# Nanobody edits against an anti-sigma factor antagonist

The target is an anti-sigma factor antagonist from Pseudomonadota, possibly a single domain of it: MNLTTETVDGKTVLRLGEPRLDAHNSGELKDFMLRLLEGGGRHLIVDLSPVSFIDSSGLGALLSGQKNAALRSGAFMLAGLQPRVHAMFELTRLHRVFEIYSTVEDALRGE

The starting nanobody, numbered sequentially along its chain: DVQLVESGGGLVQPGGSLRLSCAASESISGWLMPAWYRQGPGEQRELVAVIDFFGTADYADSVKGRFTISRDNAKNMVYLLMSNLRPEDTAVYYCNRLNRKPWGQGTQVTVSS

All structures and binding outcomes here are predictions from computer models, not measurements.

## The CDR1 and CDR2 contacts

Trial 1 edits the binder from F to K at position 53, D to T at position 58 and R to K at position 100. Predicted binding falls sharply, and no reliable pose emerges. In the incumbent, the best design so far, F53 rests against target L63 and L94, while D58 forms a salt bridge with target K67 and a hydrogen bond with N68. Placing charge beside those leucines or removing the acid could each be costly.

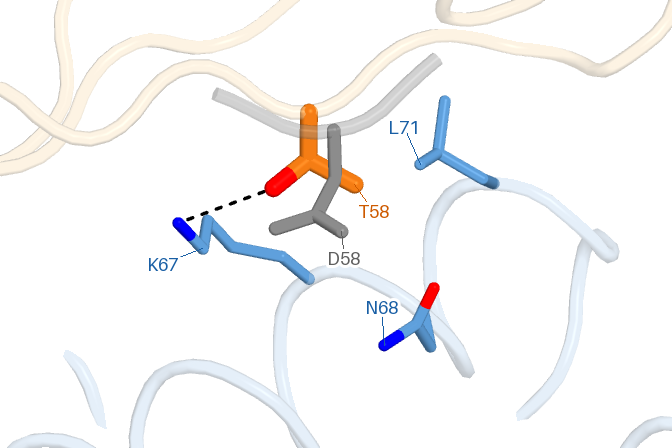
D to T at binder position 58, with the old side chain gray, the new one orange and target K67, N68 and L71 blue. These views use one predicted model apiece and draw its polar contacts as dashes; only those that persist from model to model count as bonds in the text.

Trial 2 changes L to E at position 32, V to Q at position 50 and D to I at position 58. It is predicted to be a much weaker hit, again without a trustworthy pose. The incumbent's L32 touches target R93, L94 and V97, and its V50 touches K67 and L71. Polar replacements probably suit these largely nonpolar surfaces poorly, though the acid at position 58 is also gone.

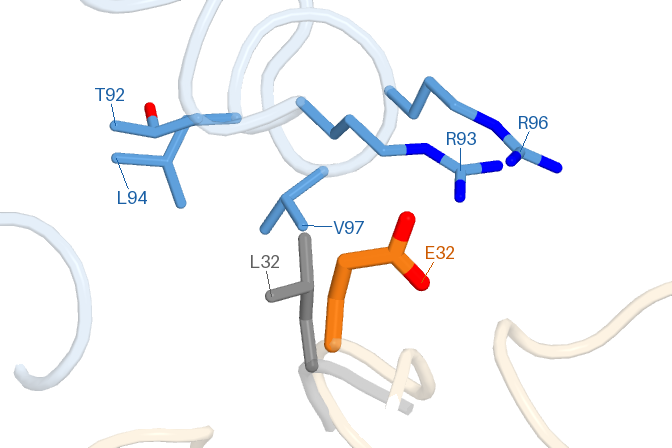
L to E at position 32, near target R93, L94 and V97.

Trial 3, L to N at position 32 and F to P at position 53, likely ties with the incumbent on binding. N32 retains only target V97, while P53 still reaches L63 and L94. Binder V50 and F54 release target L71 and S56, respectively. An aromatic ring at position 53 thus appears dispensable.

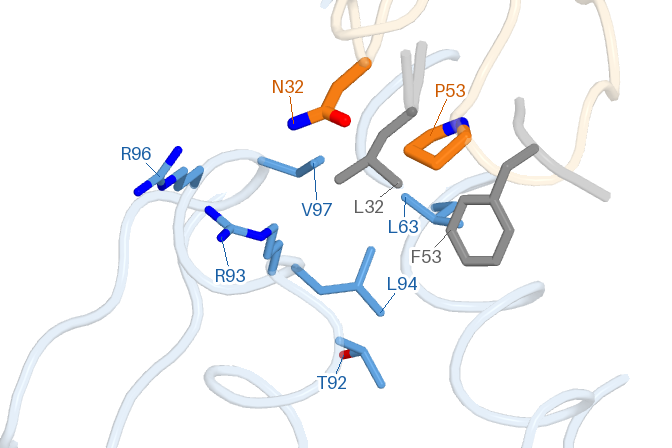
L to N at position 32 and F to P at position 53, near target L63, L94 and V97.

Trial 4 changes L to K at position 32, T to S at position 56 and D to Q at position 58. Modelled engagement is essentially unchanged. Q58 still touches target K67 but loses the salt bridge and the bond to N68. New hydrogen bonds may compensate, from K32 to the backbone of target T92 and from S56 to K67.

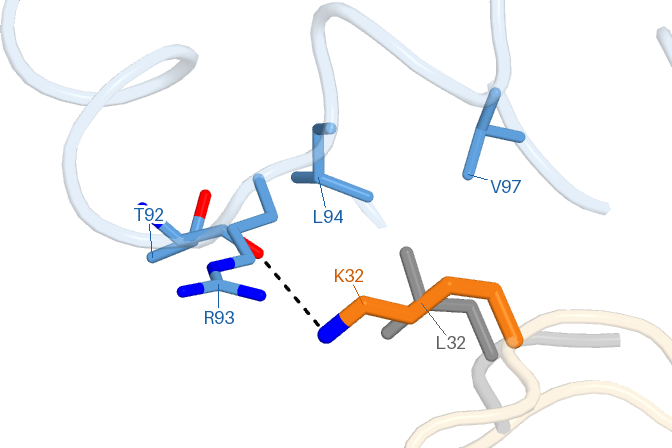
L to K at position 32, near target T92, L94 and V97.

## Around target L63 and K67

Trial 5, D to Y at position 52 and A to G at position 57, brings a large predicted decrease in binding and no dependable pose. The incumbent's D52 lies against target L63 and pairs with the charge of K67, whereas A57 only grazes K67. Exchanging the small acid for a bulky neutral ring is the likelier cause, although glycine could also loosen the loop.

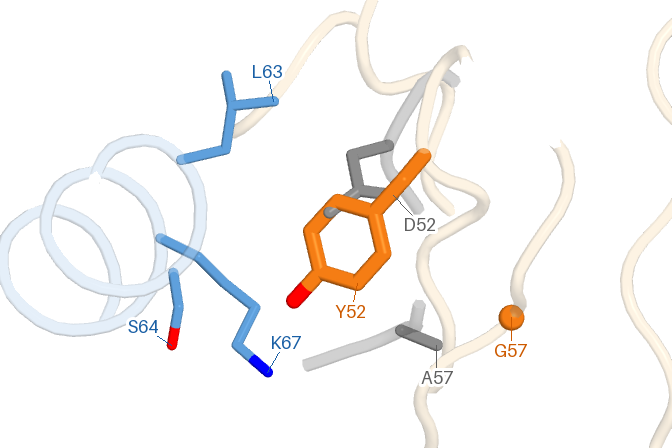
D to Y at position 52 and A to G at position 57, near target L63 and K67.

Trial 6 changes L to F at position 32, F to L at position 54 and D to I at position 58, giving a far weaker predicted hit. F32 adds target T92 to its neighbours. However, L54 keeps only L63 from the target patch of S56, L59, G60 and L63 that F54 covers, and I58 packs without forming polar bonds. These losses plausibly outweigh the extra packing.

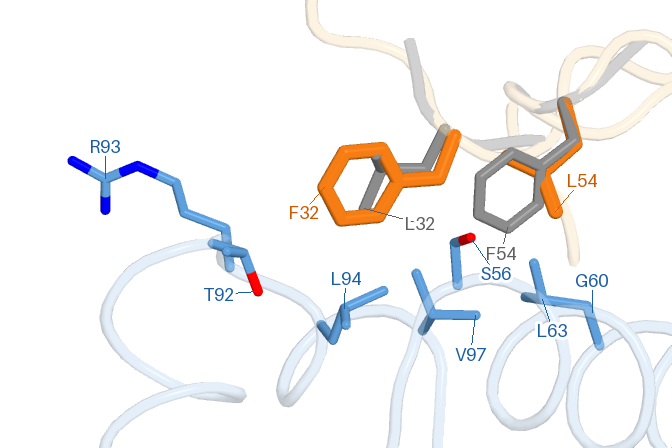
L to F at position 32 and F to L at position 54, near target G60, L63, T92 and L94.

Trial 7, T to K at position 56 and L to I at position 98, likely loses on binding by a wide margin. T56 makes a backbone hydrogen bond to target K67, but K56 scarcely reaches it, perhaps because like charges repel. In CDR3, I98 touches target Q66 instead of V97. Binder N99 gains a bond to the V97 backbone, while V50 and D52 each lose some packing.

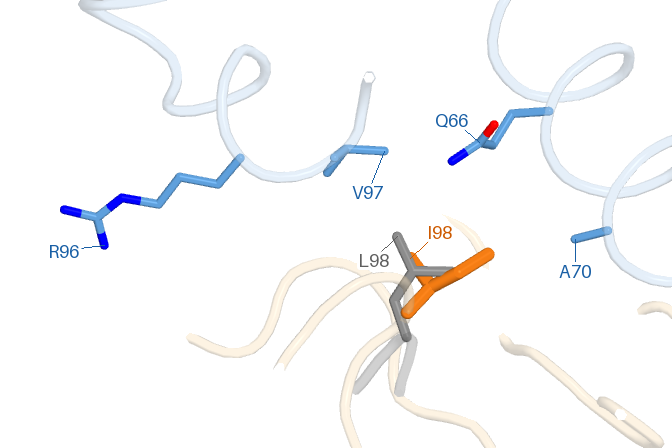
L to I at position 98, near target Q66 and V97.

Trial 8 changes D to S at position 52, F to Y at position 54 and D to E at position 58. The result is a heavy loss of computed engagement, with no credible pose. Serine cannot supply the salt bridge to target K67, glutamate lengthens the other acid, and tyrosine brings a hydroxyl toward the patch around G60. Their effects cannot be separated.

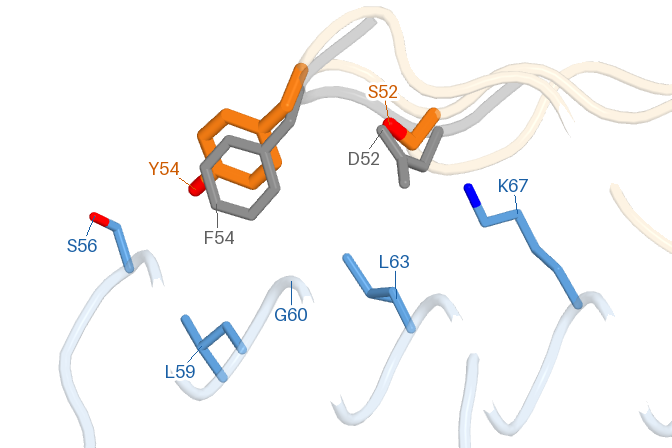
F to Y at position 54 and D to S at position 52, laid onto the earlier pose near target G60, L63 and K67.

Trial 9, L to I at position 32 and T to D at position 56, increases predicted binding, and both edits pass into the new incumbent. I32 keeps target L94 and V97, D56 keeps the backbone bond to K67, and binder M33 gains Q66. More negative charge near K67 may help, although no new salt bridge appears.

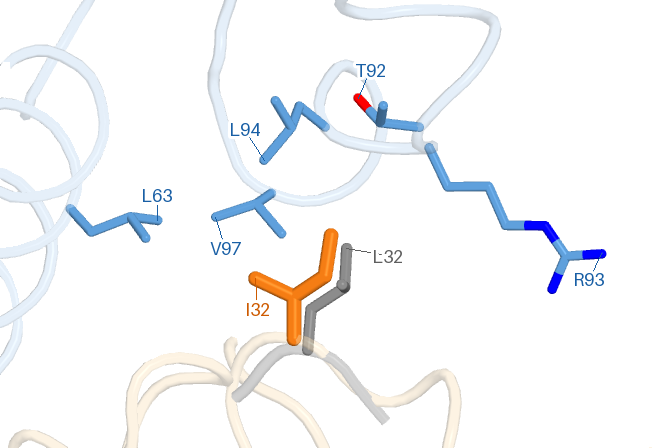
L to I at position 32, near target L94 and V97.

## The V97 surface and the flanking loops

Trial 10 changes S to A at position 29, M to L at position 33 and L to N at position 98. This stronger predicted hit becomes the incumbent. L33 holds target K67 and V97 but gives up L63 and Q66. N98 only brushes R96 and V97, whereas L98 in the outgoing incumbent touches Q66 and A70. Position 29 makes no stable contact, and this reduced packing does not explain the gain.

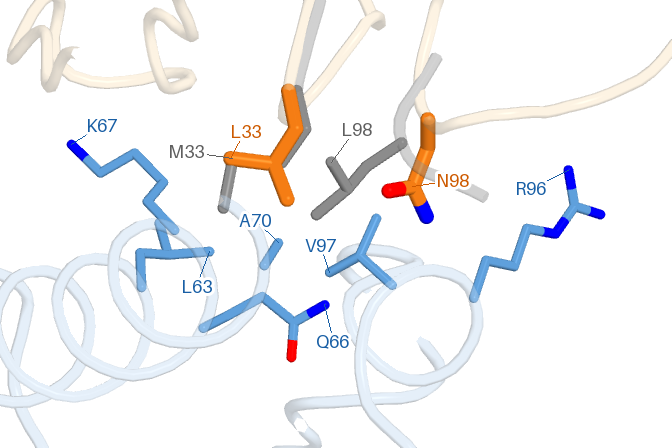
M to L at position 33 and L to N at position 98, near target Q66, K67 and V97.

Trial 11 changes D to I at position 52, D to W at position 56 and A to E at position 57. It likely loses badly on binding, and its pose is unresolved. Two acids beside target K67 become hydrophobic, and a glutamate at the peripheral position 57 appears unable to replace them.

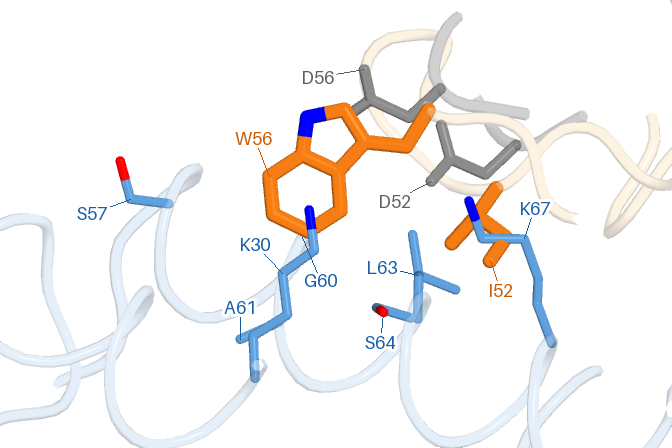
D to I at position 52 and D to W at position 56, laid onto the earlier pose near target L63 and K67.

Trial 12, R to N at position 100 and K to G at position 101, leaves predicted engagement about level. Neither CDR3 position contacts the target consistently before or after, which may explain the tolerance.

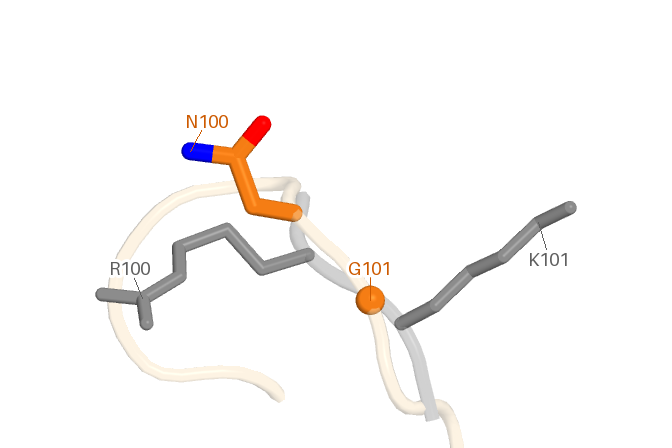
R to N at position 100 and K to G at position 101, with no target residue close enough to draw.

Trial 13 changes I to L at position 32, D to E at position 56 and Y to R at position 59. Predicted binding decreases. L32 loses target L63, which I32 reaches in this incumbent, suggesting that isoleucine fits better. E56 keeps the backbone bond to K67 and adds a salt bridge to target K30, apparently to no net benefit. Binder position 59 remains on the fringe of L71.

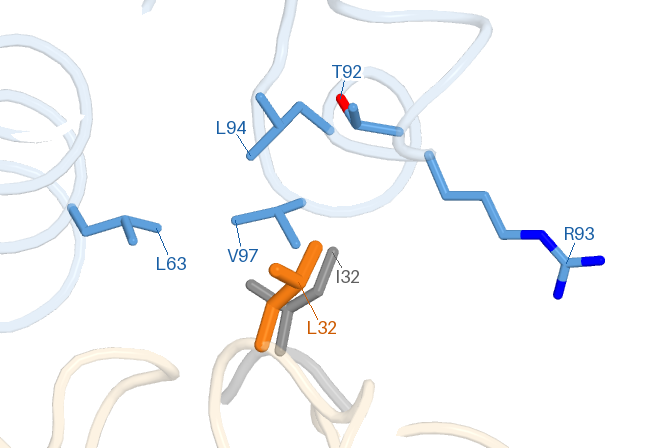
I to L at position 32, near target L63, L94 and V97.

## The face around target L63 and L94

Trial 14 changes L to F at position 33, F to M at position 53 and K to S at position 101, yielding a much weaker predicted hit. F33 adds target L63 and Q66 to its contacts. M53 touches L63, whereas F53 has no lasting contact in this incumbent, and position 101 stays clear. The added contacts do not explain the loss, though the ring at position 33 may crowd the interface.

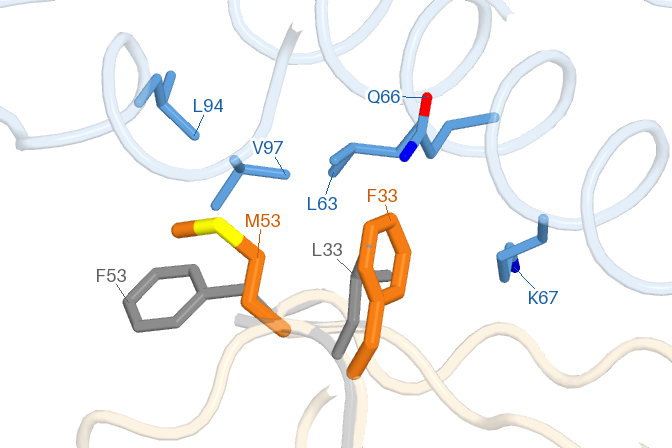
L to F at position 33 and F to M at position 53, near target L63, Q66 and K67.

Trial 15 changes P to A at position 34, F to M at position 53 and R to K at position 100. It likely wins on binding, and all three edits are carried forward. M53 lightly touches target L63 and L94, K100 grazes R96, and A34 makes no stable contact. Such faint contacts hardly explain the gain, though removing proline might relax CDR1. Methionine at position 53 alone probably does not account for trial 14.

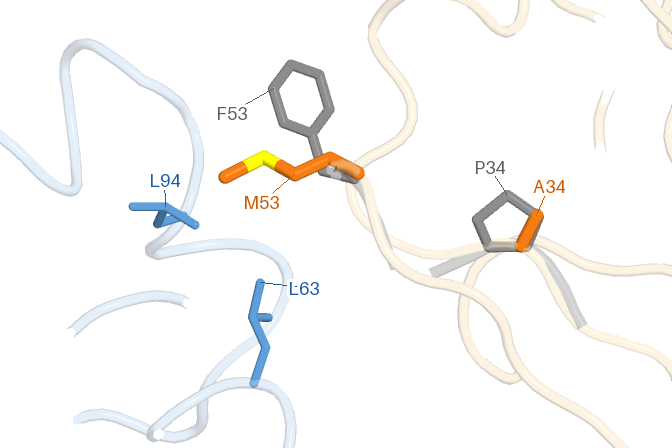
F to M at position 53 and P to A at position 34, near target L63 and L94.

Trial 16 changes I to Q at position 32, D to Y at position 52 and D to N at position 58. Modelled engagement suffers a large loss, and no convincing pose remains. Both salt-bridge partners of target K67 are neutralized, and a polar amide replaces the isoleucine lying against L63, L94 and V97.

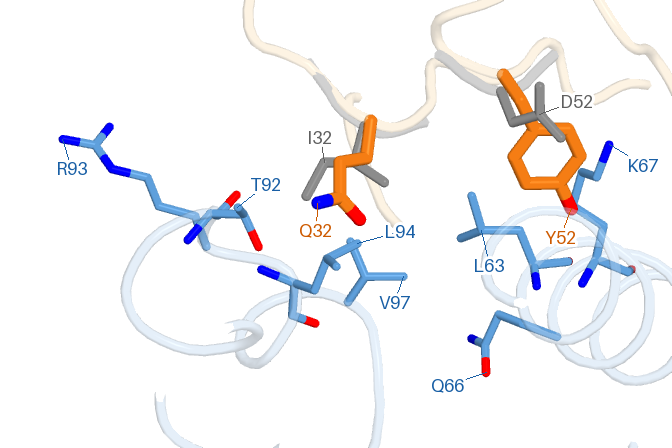
I to Q at position 32 and D to Y at position 52, laid onto the earlier pose near target L63, K67 and L94.

## What the target favors

The best design comes from trial 15 and includes the edits of trials 9 and 10. Its interface is modelled with confidence, and it is predicted to bind far better than the start.

Its sequence is: DVQLVESGGGLVQPGGSLRLSCAASESIAGWILAAWYRQGPGEQRELVAVIDMFGDADYADSVKGRFTISRDNAKNMVYLLMSNLRPEDTAVYYCNRNNKKPWGQGTQVTVSS

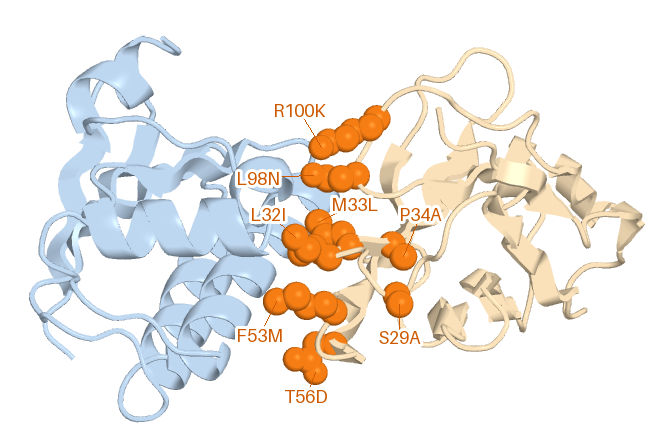
The whole final complex, with the target pale blue, the binder pale orange and side chains that differ from the start as orange spheres.

The predictions favor short acids around target K67. Binder D52 and D58 form salt bridges with it, D58 also bonds to N68, and D56 contributes a backbone hydrogen bond. Every variant lacking D52 loses its pose, and replacing D58 breaks even only once, with glutamine alongside new hydrogen bonds.

Around this polar centre, the predictions favor nonpolar side chains on the target's helices. Binder I32 covers L63, L94 and V97, and L33 meets K67 and V97. Binder F54 spans S56, L59, G60 and L63, framework L47 rests on A70 and L71, and V50 touches K67 and L71. Positions 53, 100 and 101 appear more permissive.

Since edits always come in groups, individual preferences remain inferences. The predictions argue against replacing D52 or F54, placing lysine or tryptophan at position 56, and introducing aromatic bulk at positions 32 or 33 simply to add contacts.